Designing a minibinder against a MutT/NUDIX-family protein

The target was a MutT/NUDIX-family protein from Micrococcales, or possibly one domain of it, with this sequence: MGAADDHVARLRAAVGHAPLWLLSVTGVVIDADASRTLLVRRPETGLWAPVAAVLGPGEEPAPAIERAVHAEAGTHATVEQLAWVHVTRPLRYANGDRAQYLNLVFRLRVEQATDAPEPATARWFPLDGLPPDLGADHRERIDAALAPDRATRFARPPLR

The binder began as this sequence: GLTEEQYENLRQNYVDYLIADGYDEELAEKLIDEVLEDMPDEILDIQWNMKFNYLWRGEDSYAALLAYLKKKRQ

Computed backbone of the complex, before any changes:
Amino acid sequence: MGAADDHVARLRAAVGHAPLWLLSVTGVVIDADASRTLLVRRPETGLWAPVAAVLGPGEEPAPAIERAVHAEAGTHATVEQLAWVHVTRPLRYANGDRAQYLNLVFRLRVEQATDAPEPATARWFPLDGLPPDLGADHRERIDAALAPDRATRFARPPLR
Amino acid sequence: GLTEEQYENLRQNYVDYLIADGYDEELAEKLIDEVLEDMPDEILDIQWNMKFNYLWRGEDSYAALLAYLKKKRQ
């Protein structure tokens, strides 16, 4: 159990279902040819998504997403761009928990091949052949990381 | 199955998501009620699965809901 998970559990023990404002990172990992992206399979849904993590107290975002990519996919990748800073949809869980995230989307480039076995839950997909059931929120994050101007995107939120 | 409280929490969440994506409110409520009667329980158990990532469960479950809706309405 990671530092972020312990922190969320302590907050829930203290404040119950109250809305939490949390911090998250998403990693859009691109191969050396800029032709493929790394996705991981969510066990609950069987659907593919980019690597993501919730930040724990004091965690720096770029090292955190680099560690998450390595932990979940066995891939060594380095952040080369903060692609998008945005606020996620608010979420209410079945148990009544409420949360919303400030999400940092990073573009990462693969550094080198690893000798570690590739886990079955991670796969490279061609950018022109992403899974057809990839969630629209995940697709938008991938698109932001692929923007040709490499500028950090600032989403203007819809009406609240 | 869902308790009444669990049902209402999920209903509010996903109806709001559909409305934000442009669905009419009355249609969104109908679609979500249909889905929640059929949806597998794994999207309901967020505490059991917190070992993976708290963010993943919300966004992944919405993607799965939309995929289910597409299949059901073909």

Every structure and every effect on binding described here was predicted by computation, and none was measured.

The first variant had alanine in place of the binder's Ile46, leucine in place of Gln47 and valine in place of Leu55. It was expected to be a much weaker binder than the starting design. Leu55 had rested against the target's Tyr101 and hydrogen-bonded to it through the backbone, while Gln47 only grazed the target's Asn95 and Ile46 had no lasting contact. The variant could not be placed reliably on the target. Valine, short and branched near the backbone, may have suited the helix poorly, but the three replacements could not be judged separately.

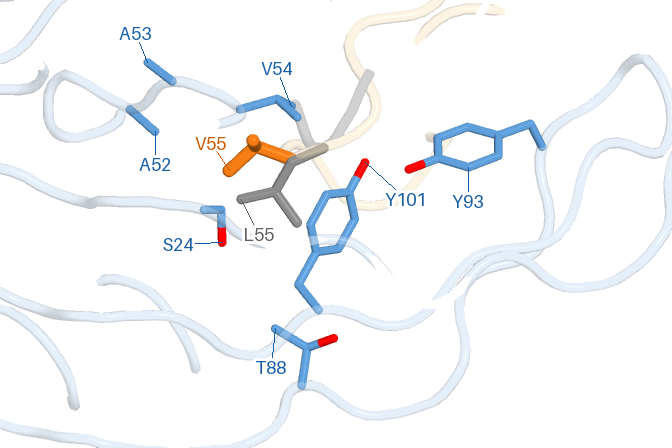
Valine in place of Leu55 near the target's Ser24, Val54 and Tyr101, with the old side chain gray, the new one orange and target residues blue. In every panel, a dashed line is a polar contact in that particular model; the description keeps to bonds found in a majority of the models.

Tryptophan in place of the binder's Tyr54 was predicted to weaken binding greatly. The tyrosine had nestled among the target's Val8, Leu22, Tyr93 and Ala99, with hydrogen bonds to Arg12 and Asp97 and a backbone hydrogen bond to Tyr93. With tryptophan, no dependable binding arrangement emerged. Tyrosine offers a greasy ring with a polar tip, and a larger ring lacking that hydroxyl probably fitted this mixed pocket badly.

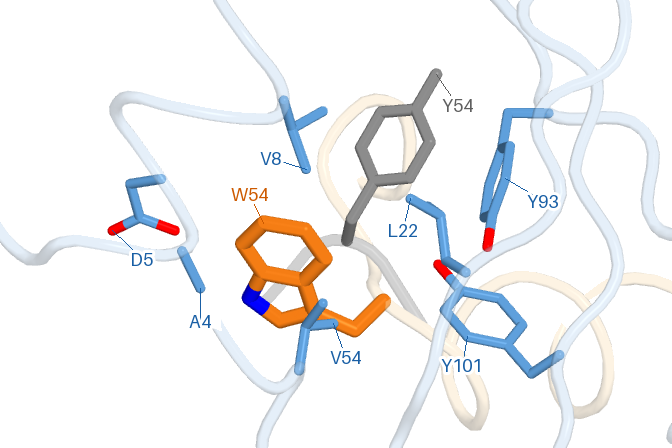
Tryptophan in place of Tyr54, with the target's Val8, Leu22, Tyr93 and Tyr101.

With proline in place of the same Tyr54, the design came out far behind in the prediction. Its position on the target became uncertain. Proline could neither fill the space by the target's Val8 and Leu22 nor reach Arg12 and Asp97, and its rigid backbone may have added to the cost.

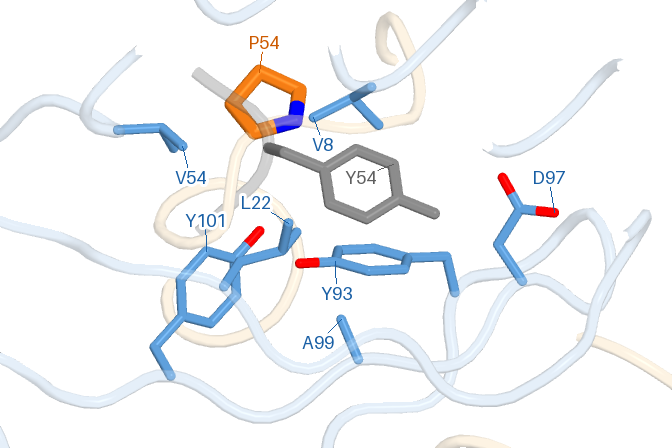
Proline in place of Tyr54, with the target's Val8, Leu22, Tyr93 and Asp97.

Phenylalanine in place of the binder's Leu55 was computed to be highly unfavorable. Leucine had lain against the target's Tyr101, and no credible complex was found with the aromatic residue. Both side chains are hydrophobic, which suggested that the trouble was shape, with a broad, stiff ring being hard to accommodate there.

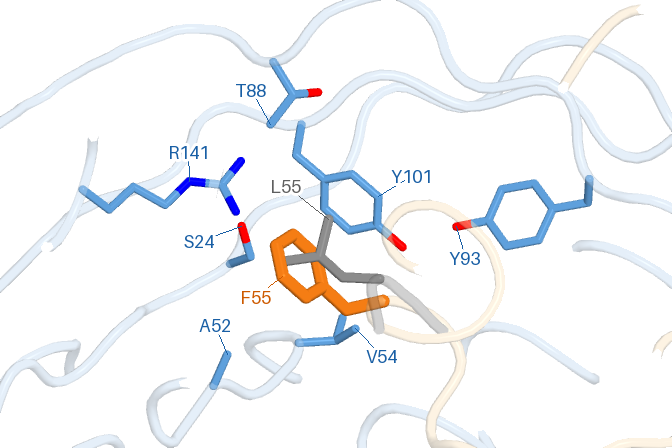
Phenylalanine in place of Leu55, with the target's Ser24, Val54, Tyr93 and Tyr101.

On the binder's first helix, methionine in place of Leu10 was expected to reduce affinity sharply. Leucine had touched only Ala94, in a loop of the target, and the variant had no well-defined bound position. That modest contact did not explain so large an effect from so mild a replacement.

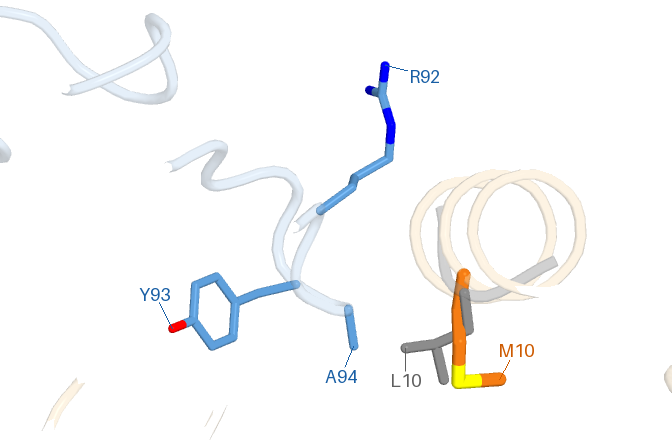
Methionine in place of Leu10, with the variant laid onto the earlier design's pose beside the target's Arg92, Tyr93 and Ala94.

The next variant combined tyrosine in place of the binder's Ile46, serine in place of Gln47 and tyrosine in place of Trp56. It fell far behind in the prediction. Of the original residues, Trp56 had been the most engaged, lying against the target's Arg42, Val51 and Ala52. A smaller ring might have covered that surface less well, but there was no trustworthy complex to inspect, and the other replacements could also have been responsible.

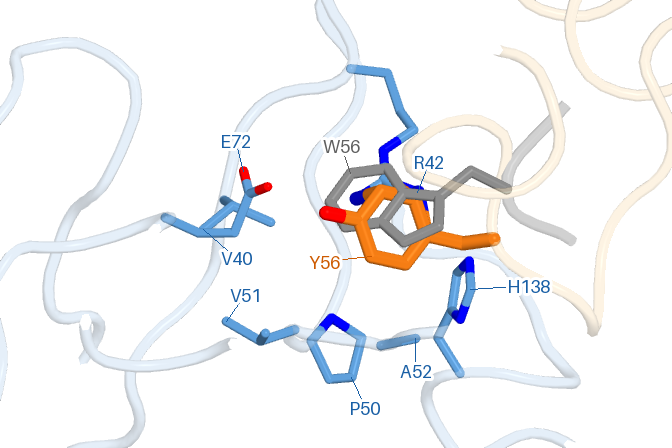
Tyrosine in place of Trp56, with the target's Arg42, Val51 and Ala52.

Serine in place of the binder's Glu42, glycine in place of Tyr54 and proline in place of Trp56 were together predicted to weaken binding severely. Glu42 had made no consistent contact, but the other replacements removed the ring beside the target's Leu22 and Tyr93 and the ring against its Arg42. The binder no longer docked convincingly. Glycine and proline both tend to disrupt helices, so the local fold may have suffered along with the packing.

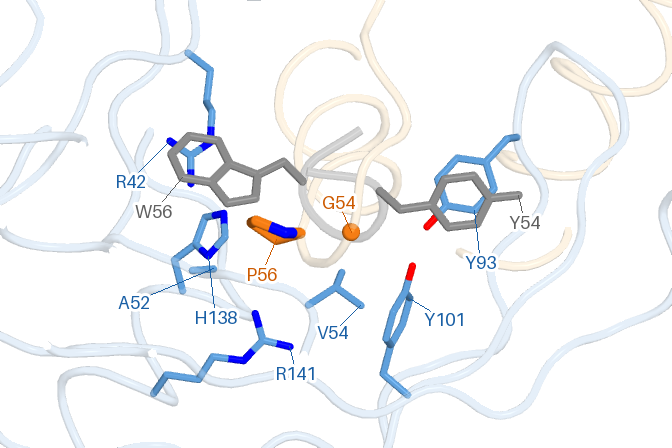
Glycine in place of Tyr54 and proline in place of Trp56, with the target's Arg42, Ala52, Tyr93 and Tyr101.

Methionine in place of the binder's Leu55 was expected to enhance affinity. Where leucine had packed and hydrogen-bonded with the target's Tyr101, methionine only brushed the target's Ala52, Val54 and Glu72, so its own contacts did not account for the gain. Perhaps a flexible, unbranched chain let this segment settle more easily than leucine, valine or phenylalanine did. This variant became the current lead, and Met55 was carried forward.

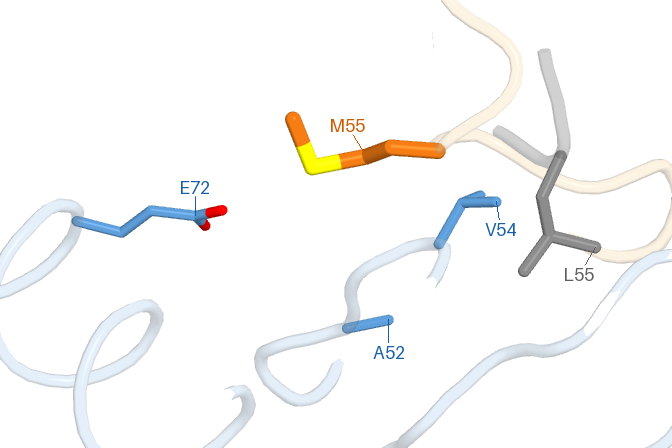
Methionine in place of Leu55, with the old binder laid onto the new pose near the target's Ala52, Val54 and Glu72.

Glutamate in place of the binder's Asn49, glycine in place of Trp56 and aspartate in place of Glu59 gave a variant expected to bind far more weakly than the current lead. In that lead, Asn49 touched the target's Glu44, Trp56 lay along Arg42, Pro43 and Glu44 with a hydrogen bond to Glu44, and Glu59 formed a salt bridge with Arg141 despite sitting close to Asp137. The variant found no secure position. Charge repulsion near the target's Glu44, the missing ring and a shorter reach toward Arg141 were all plausible causes.

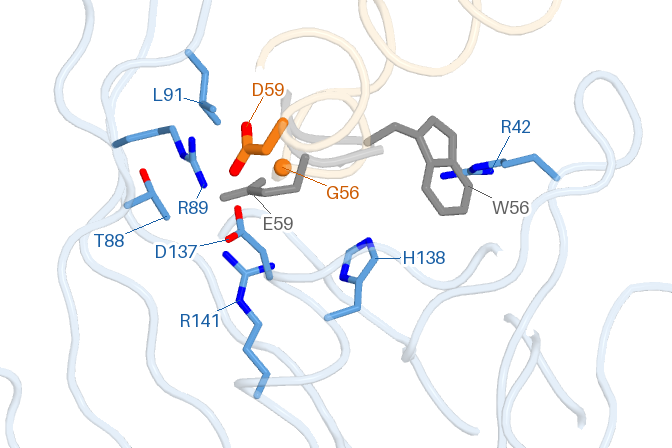
Aspartate in place of Glu59 and glycine in place of Trp56, with the target's Arg42, Asp137, His138 and Arg141.

Phenylalanine in place of the binder's Leu10 came out far behind the current lead in the prediction. Leucine's contact with the target's Ala94 gave way to an unresolved binding arrangement. The ring may have crowded the target's loop or the binder's own core, although bulk could hardly explain the earlier result with methionine.

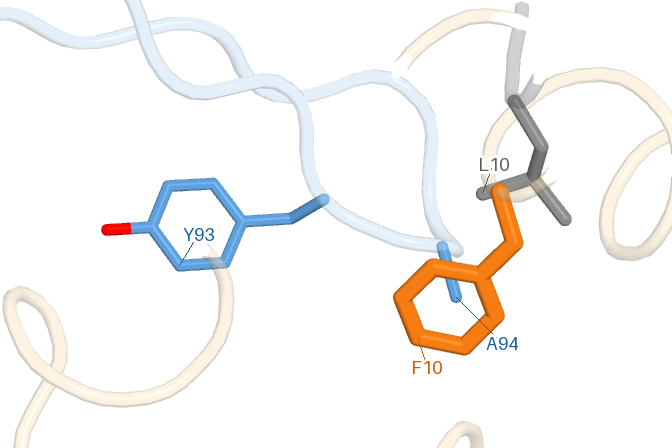
Phenylalanine in place of Leu10, beside the target's Tyr93 and Ala94.

Alanine in place of Leu10 was computed to be strongly unfavorable. The small side chain would have offered little to the target's Ala94, and the complex was again poorly defined. With smaller, larger and more flexible residues all faring badly, leucine's particular shape seemed to matter, possibly for holding the binder's first helix in position.

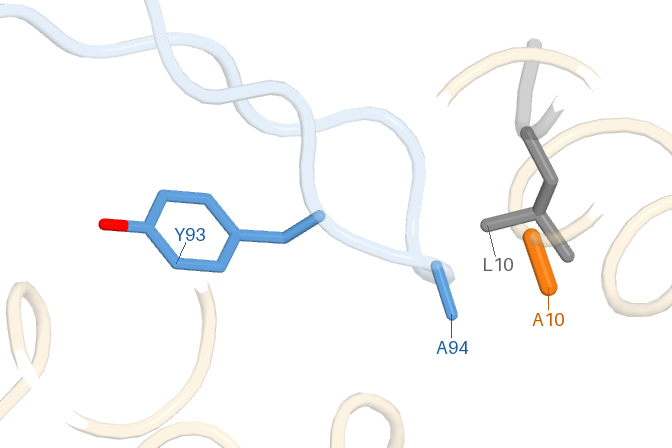
Alanine in place of Leu10, beside the target's Tyr93 and Ala94.

Aspartate in place of the binder's Trp56 was predicted to weaken binding by a wide margin. It removed the ring that had covered the target's Arg42, Pro43 and Glu44, along with the hydrogen bond to Glu44. An acid could in principle pair with Arg42, but no reliable complex showed it doing so. In this sequence, the charge apparently did not make up for the lost packing.

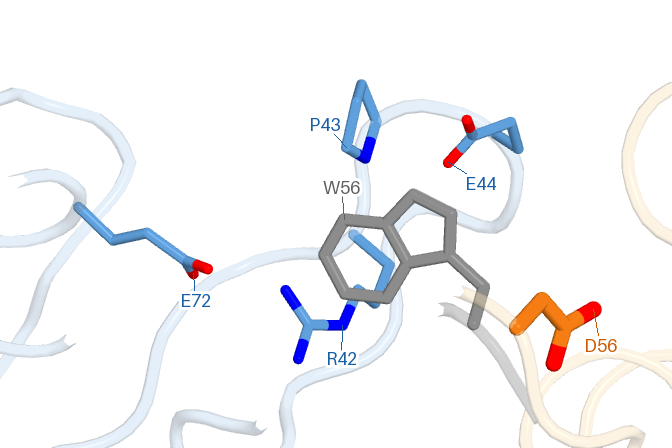
Aspartate in place of Trp56, with the target's Arg42, Pro43, Glu44 and Glu72.

Another variant carried isoleucine in place of the binder's Leu10, phenylalanine in place of Tyr54 and isoleucine in place of Trp56. It was expected to be a far weaker binder than the current lead. Phenylalanine kept a ring for the target's Val8, Leu22 and Tyr93 but lacked the hydroxyl for bonding to Arg12 and Asp97, while the isoleucines altered the surfaces facing Ala94 and Arg42. No convincing placement was obtained, and the hydroxyl's share of the loss could not be isolated.

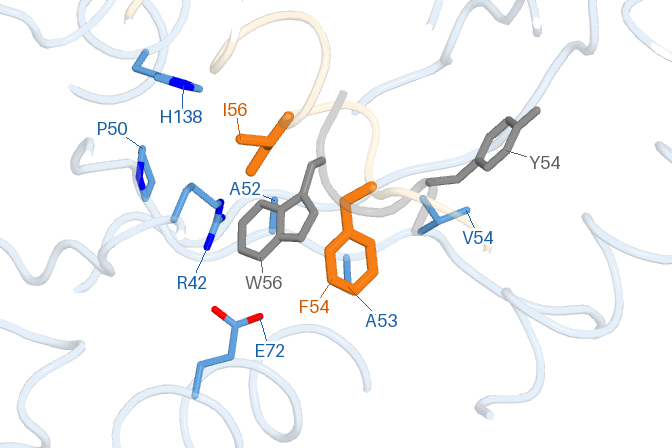
Phenylalanine in place of Tyr54 and isoleucine in place of Trp56, with the target's Arg42, Ala52, Val54 and His138.

Aspartate in place of the binder's Gln12, aspartate in place of Trp56 and methionine in place of Arg57 were jointly expected to reduce affinity greatly. Gln12 had leaned on the target's Arg92. Arg57, though near the like-charged Arg141, had packed against Tyr101 and hydrogen-bonded to Ser24, Thr26 and Asn103, bonds that methionine could not reproduce. The binding arrangement was uncertain, and since Asp56 alone had already fared badly, the cost of the other replacements remained unknown.

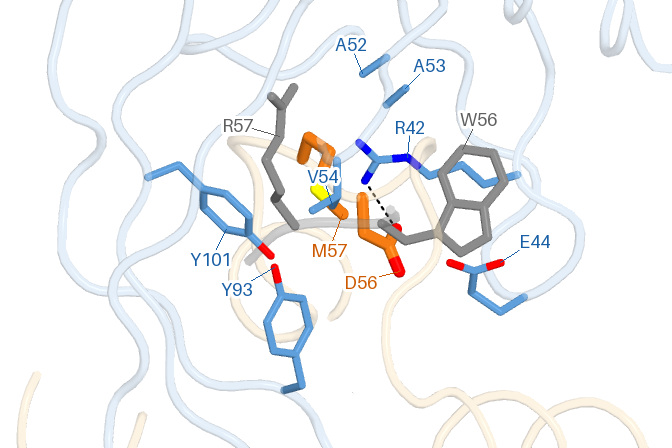
Methionine in place of Arg57 and aspartate in place of Trp56, with the target's Arg42, Glu44, Tyr93 and Tyr101.

Further along that helix, glutamate in place of the binder's Asp60, valine in place of Ala63 and methionine in place of Ala64 were computed to be very unfavorable. Asp60 had formed a salt bridge with the target's Arg42 and a hydrogen bond with His138. Ala63 had skimmed the target's Leu47 and Gly135, and Ala64 had sat against Thr45. All three replacements added bulk, so the lack of a clear bound position might have reflected crowding along this face.

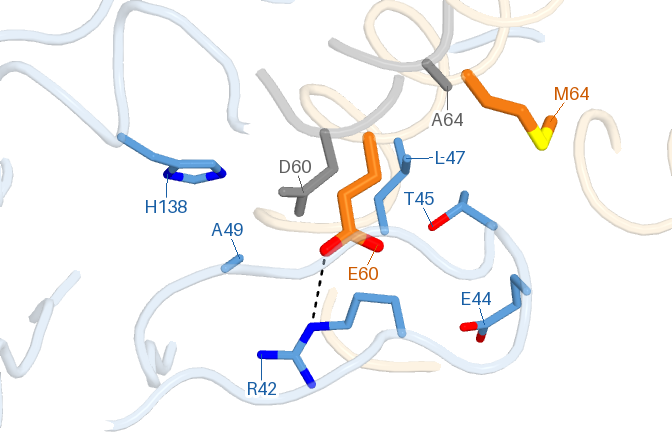
Glutamate in place of Asp60 and methionine in place of Ala64, with the target's Arg42, Thr45, Leu47 and His138.

Glutamate in place of the binder's Ala20, lysine in place of Trp48 and aspartate in place of Trp56 were together predicted to strengthen binding. Ala20 had hardly reached the target's Arg89, whereas Glu20 formed a salt bridge with it. Asp56 traded the tryptophan's packing for a salt bridge with the target's Arg42, and position 48 had no steady target contact before or after.

The binder also shifted. Its Gln12 gained a hydrogen bond to the target's Arg92, Tyr17 met Leu91, and Gln47 bonded to the backbone of Ala94. Meanwhile, the binder's Lys51 and Glu59 lost their packing against the target's Asn95 and Asp137, respectively, and Asp60 lost its bond to His138. Because Asp56 alone had been unfavorable, its value apparently depended on Glu20, Lys48 or both. All three were carried forward in what became the current lead.

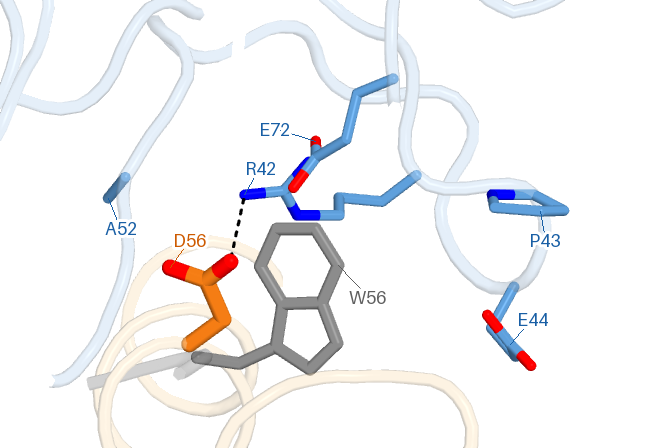
Aspartate in place of Trp56, with the target's Arg42, Pro43, Glu44 and Ala52.

With leucine in place of the binder's Gln6, tyrosine in place of Asn9 and glutamine in place of Lys70, the design came out far behind the current lead in the prediction. Gln6 had touched the target's Ala94, Asn9 had packed against Arg92 and Ala94 and bonded to the latter's backbone, and Lys70 had bonded to the backbone of Pro132. The variant could not be positioned with confidence. Backbone hydrogen bonds demand a precise reach, which the new residues at 9 and 70 may have lacked.

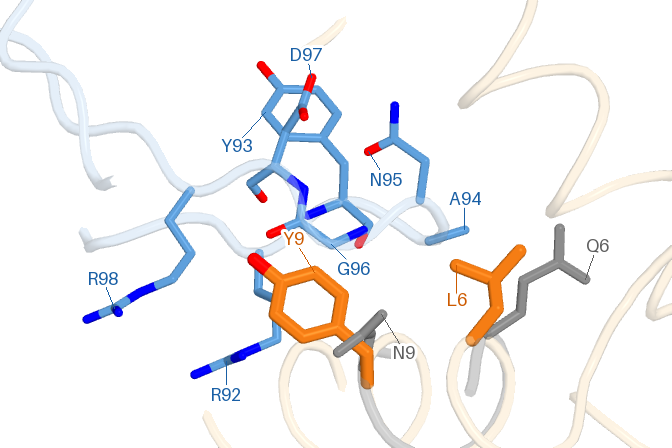
Tyrosine in place of Asn9 and leucine in place of Gln6, with the variant laid onto the earlier design's pose near the target's Arg92, Ala94 and Asn95.

Glutamate in place of the binder's Gln6, valine in place of Glu20 and phenylalanine in place of Met50 were expected to reduce affinity substantially. Glu6 kept the contact with the target's Ala94, and Phe50 packed against Thr45 where methionine had only grazed Met1. Val20, however, made just a glancing contact with the target's Arg89, and the salt bridge was gone. The binder's Gln12 lost its hydrogen bond to the target's Arg92, and Tyr17 let go of Pro90. Glu59 and Asp60 regained their contacts with the target's Asp137 and His138, but this apparently did not offset a looser hold by the first helix. No single replacement could be assigned the loss.

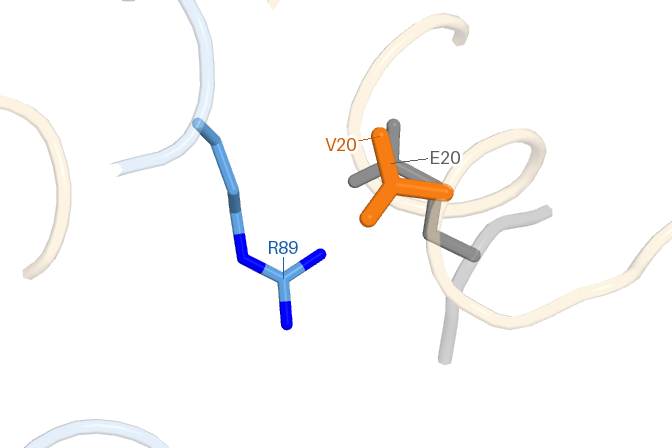
Valine in place of Glu20, beside the target's Arg89.

The best design overall was therefore the one with Glu20, Lys48, Met55 and Asp56. It was expected to be a much stronger binder than the starting design, and its interface was predicted with confidence. Its sequence was: GLTEEQYENLRQNYVDYLIEDGYDEELAEKLIDEVLEDMPDEILDIQKNMKFNYMDRGEDSYAALLAYLKKKRQ

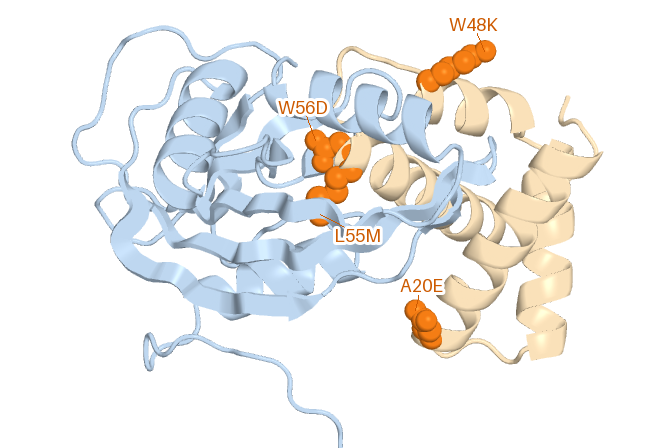
The whole final complex, with the target pale blue, the binder pale orange and the side chains that differ from the start as orange spheres.

For this target, the predictions favored tyrosine at binder position 54, with its ring among the target's Val8, Leu22 and Tyr93 and hydrogen bonds to Arg12 and Asp97. Next to it they favored flexible methionine at 55, which in the final complex lay against the target's Ser24 and Tyr101. Along the target's stretch from Arg89 to Ala94, they favored keeping the binder's Leu10 and Tyr17 for packing, and Asn9, Gln12 and Asn13 for hydrogen bonds.

The preferred design also met the target's arginines with acids: Glu20 and Asp21 at Arg89, Asp56 and Asp60 at Arg42, and Glu59 at Arg141. Asp56 was favored only in the company of Glu20 and Lys48, and without them tryptophan was preferred. The predictions argued against replacing the binder's Tyr54 or Leu10, against a bulky ring at 55 and, less certainly because those replacements came in groups, against giving up the acid at 20 or enlarging positions 60, 63 and 64.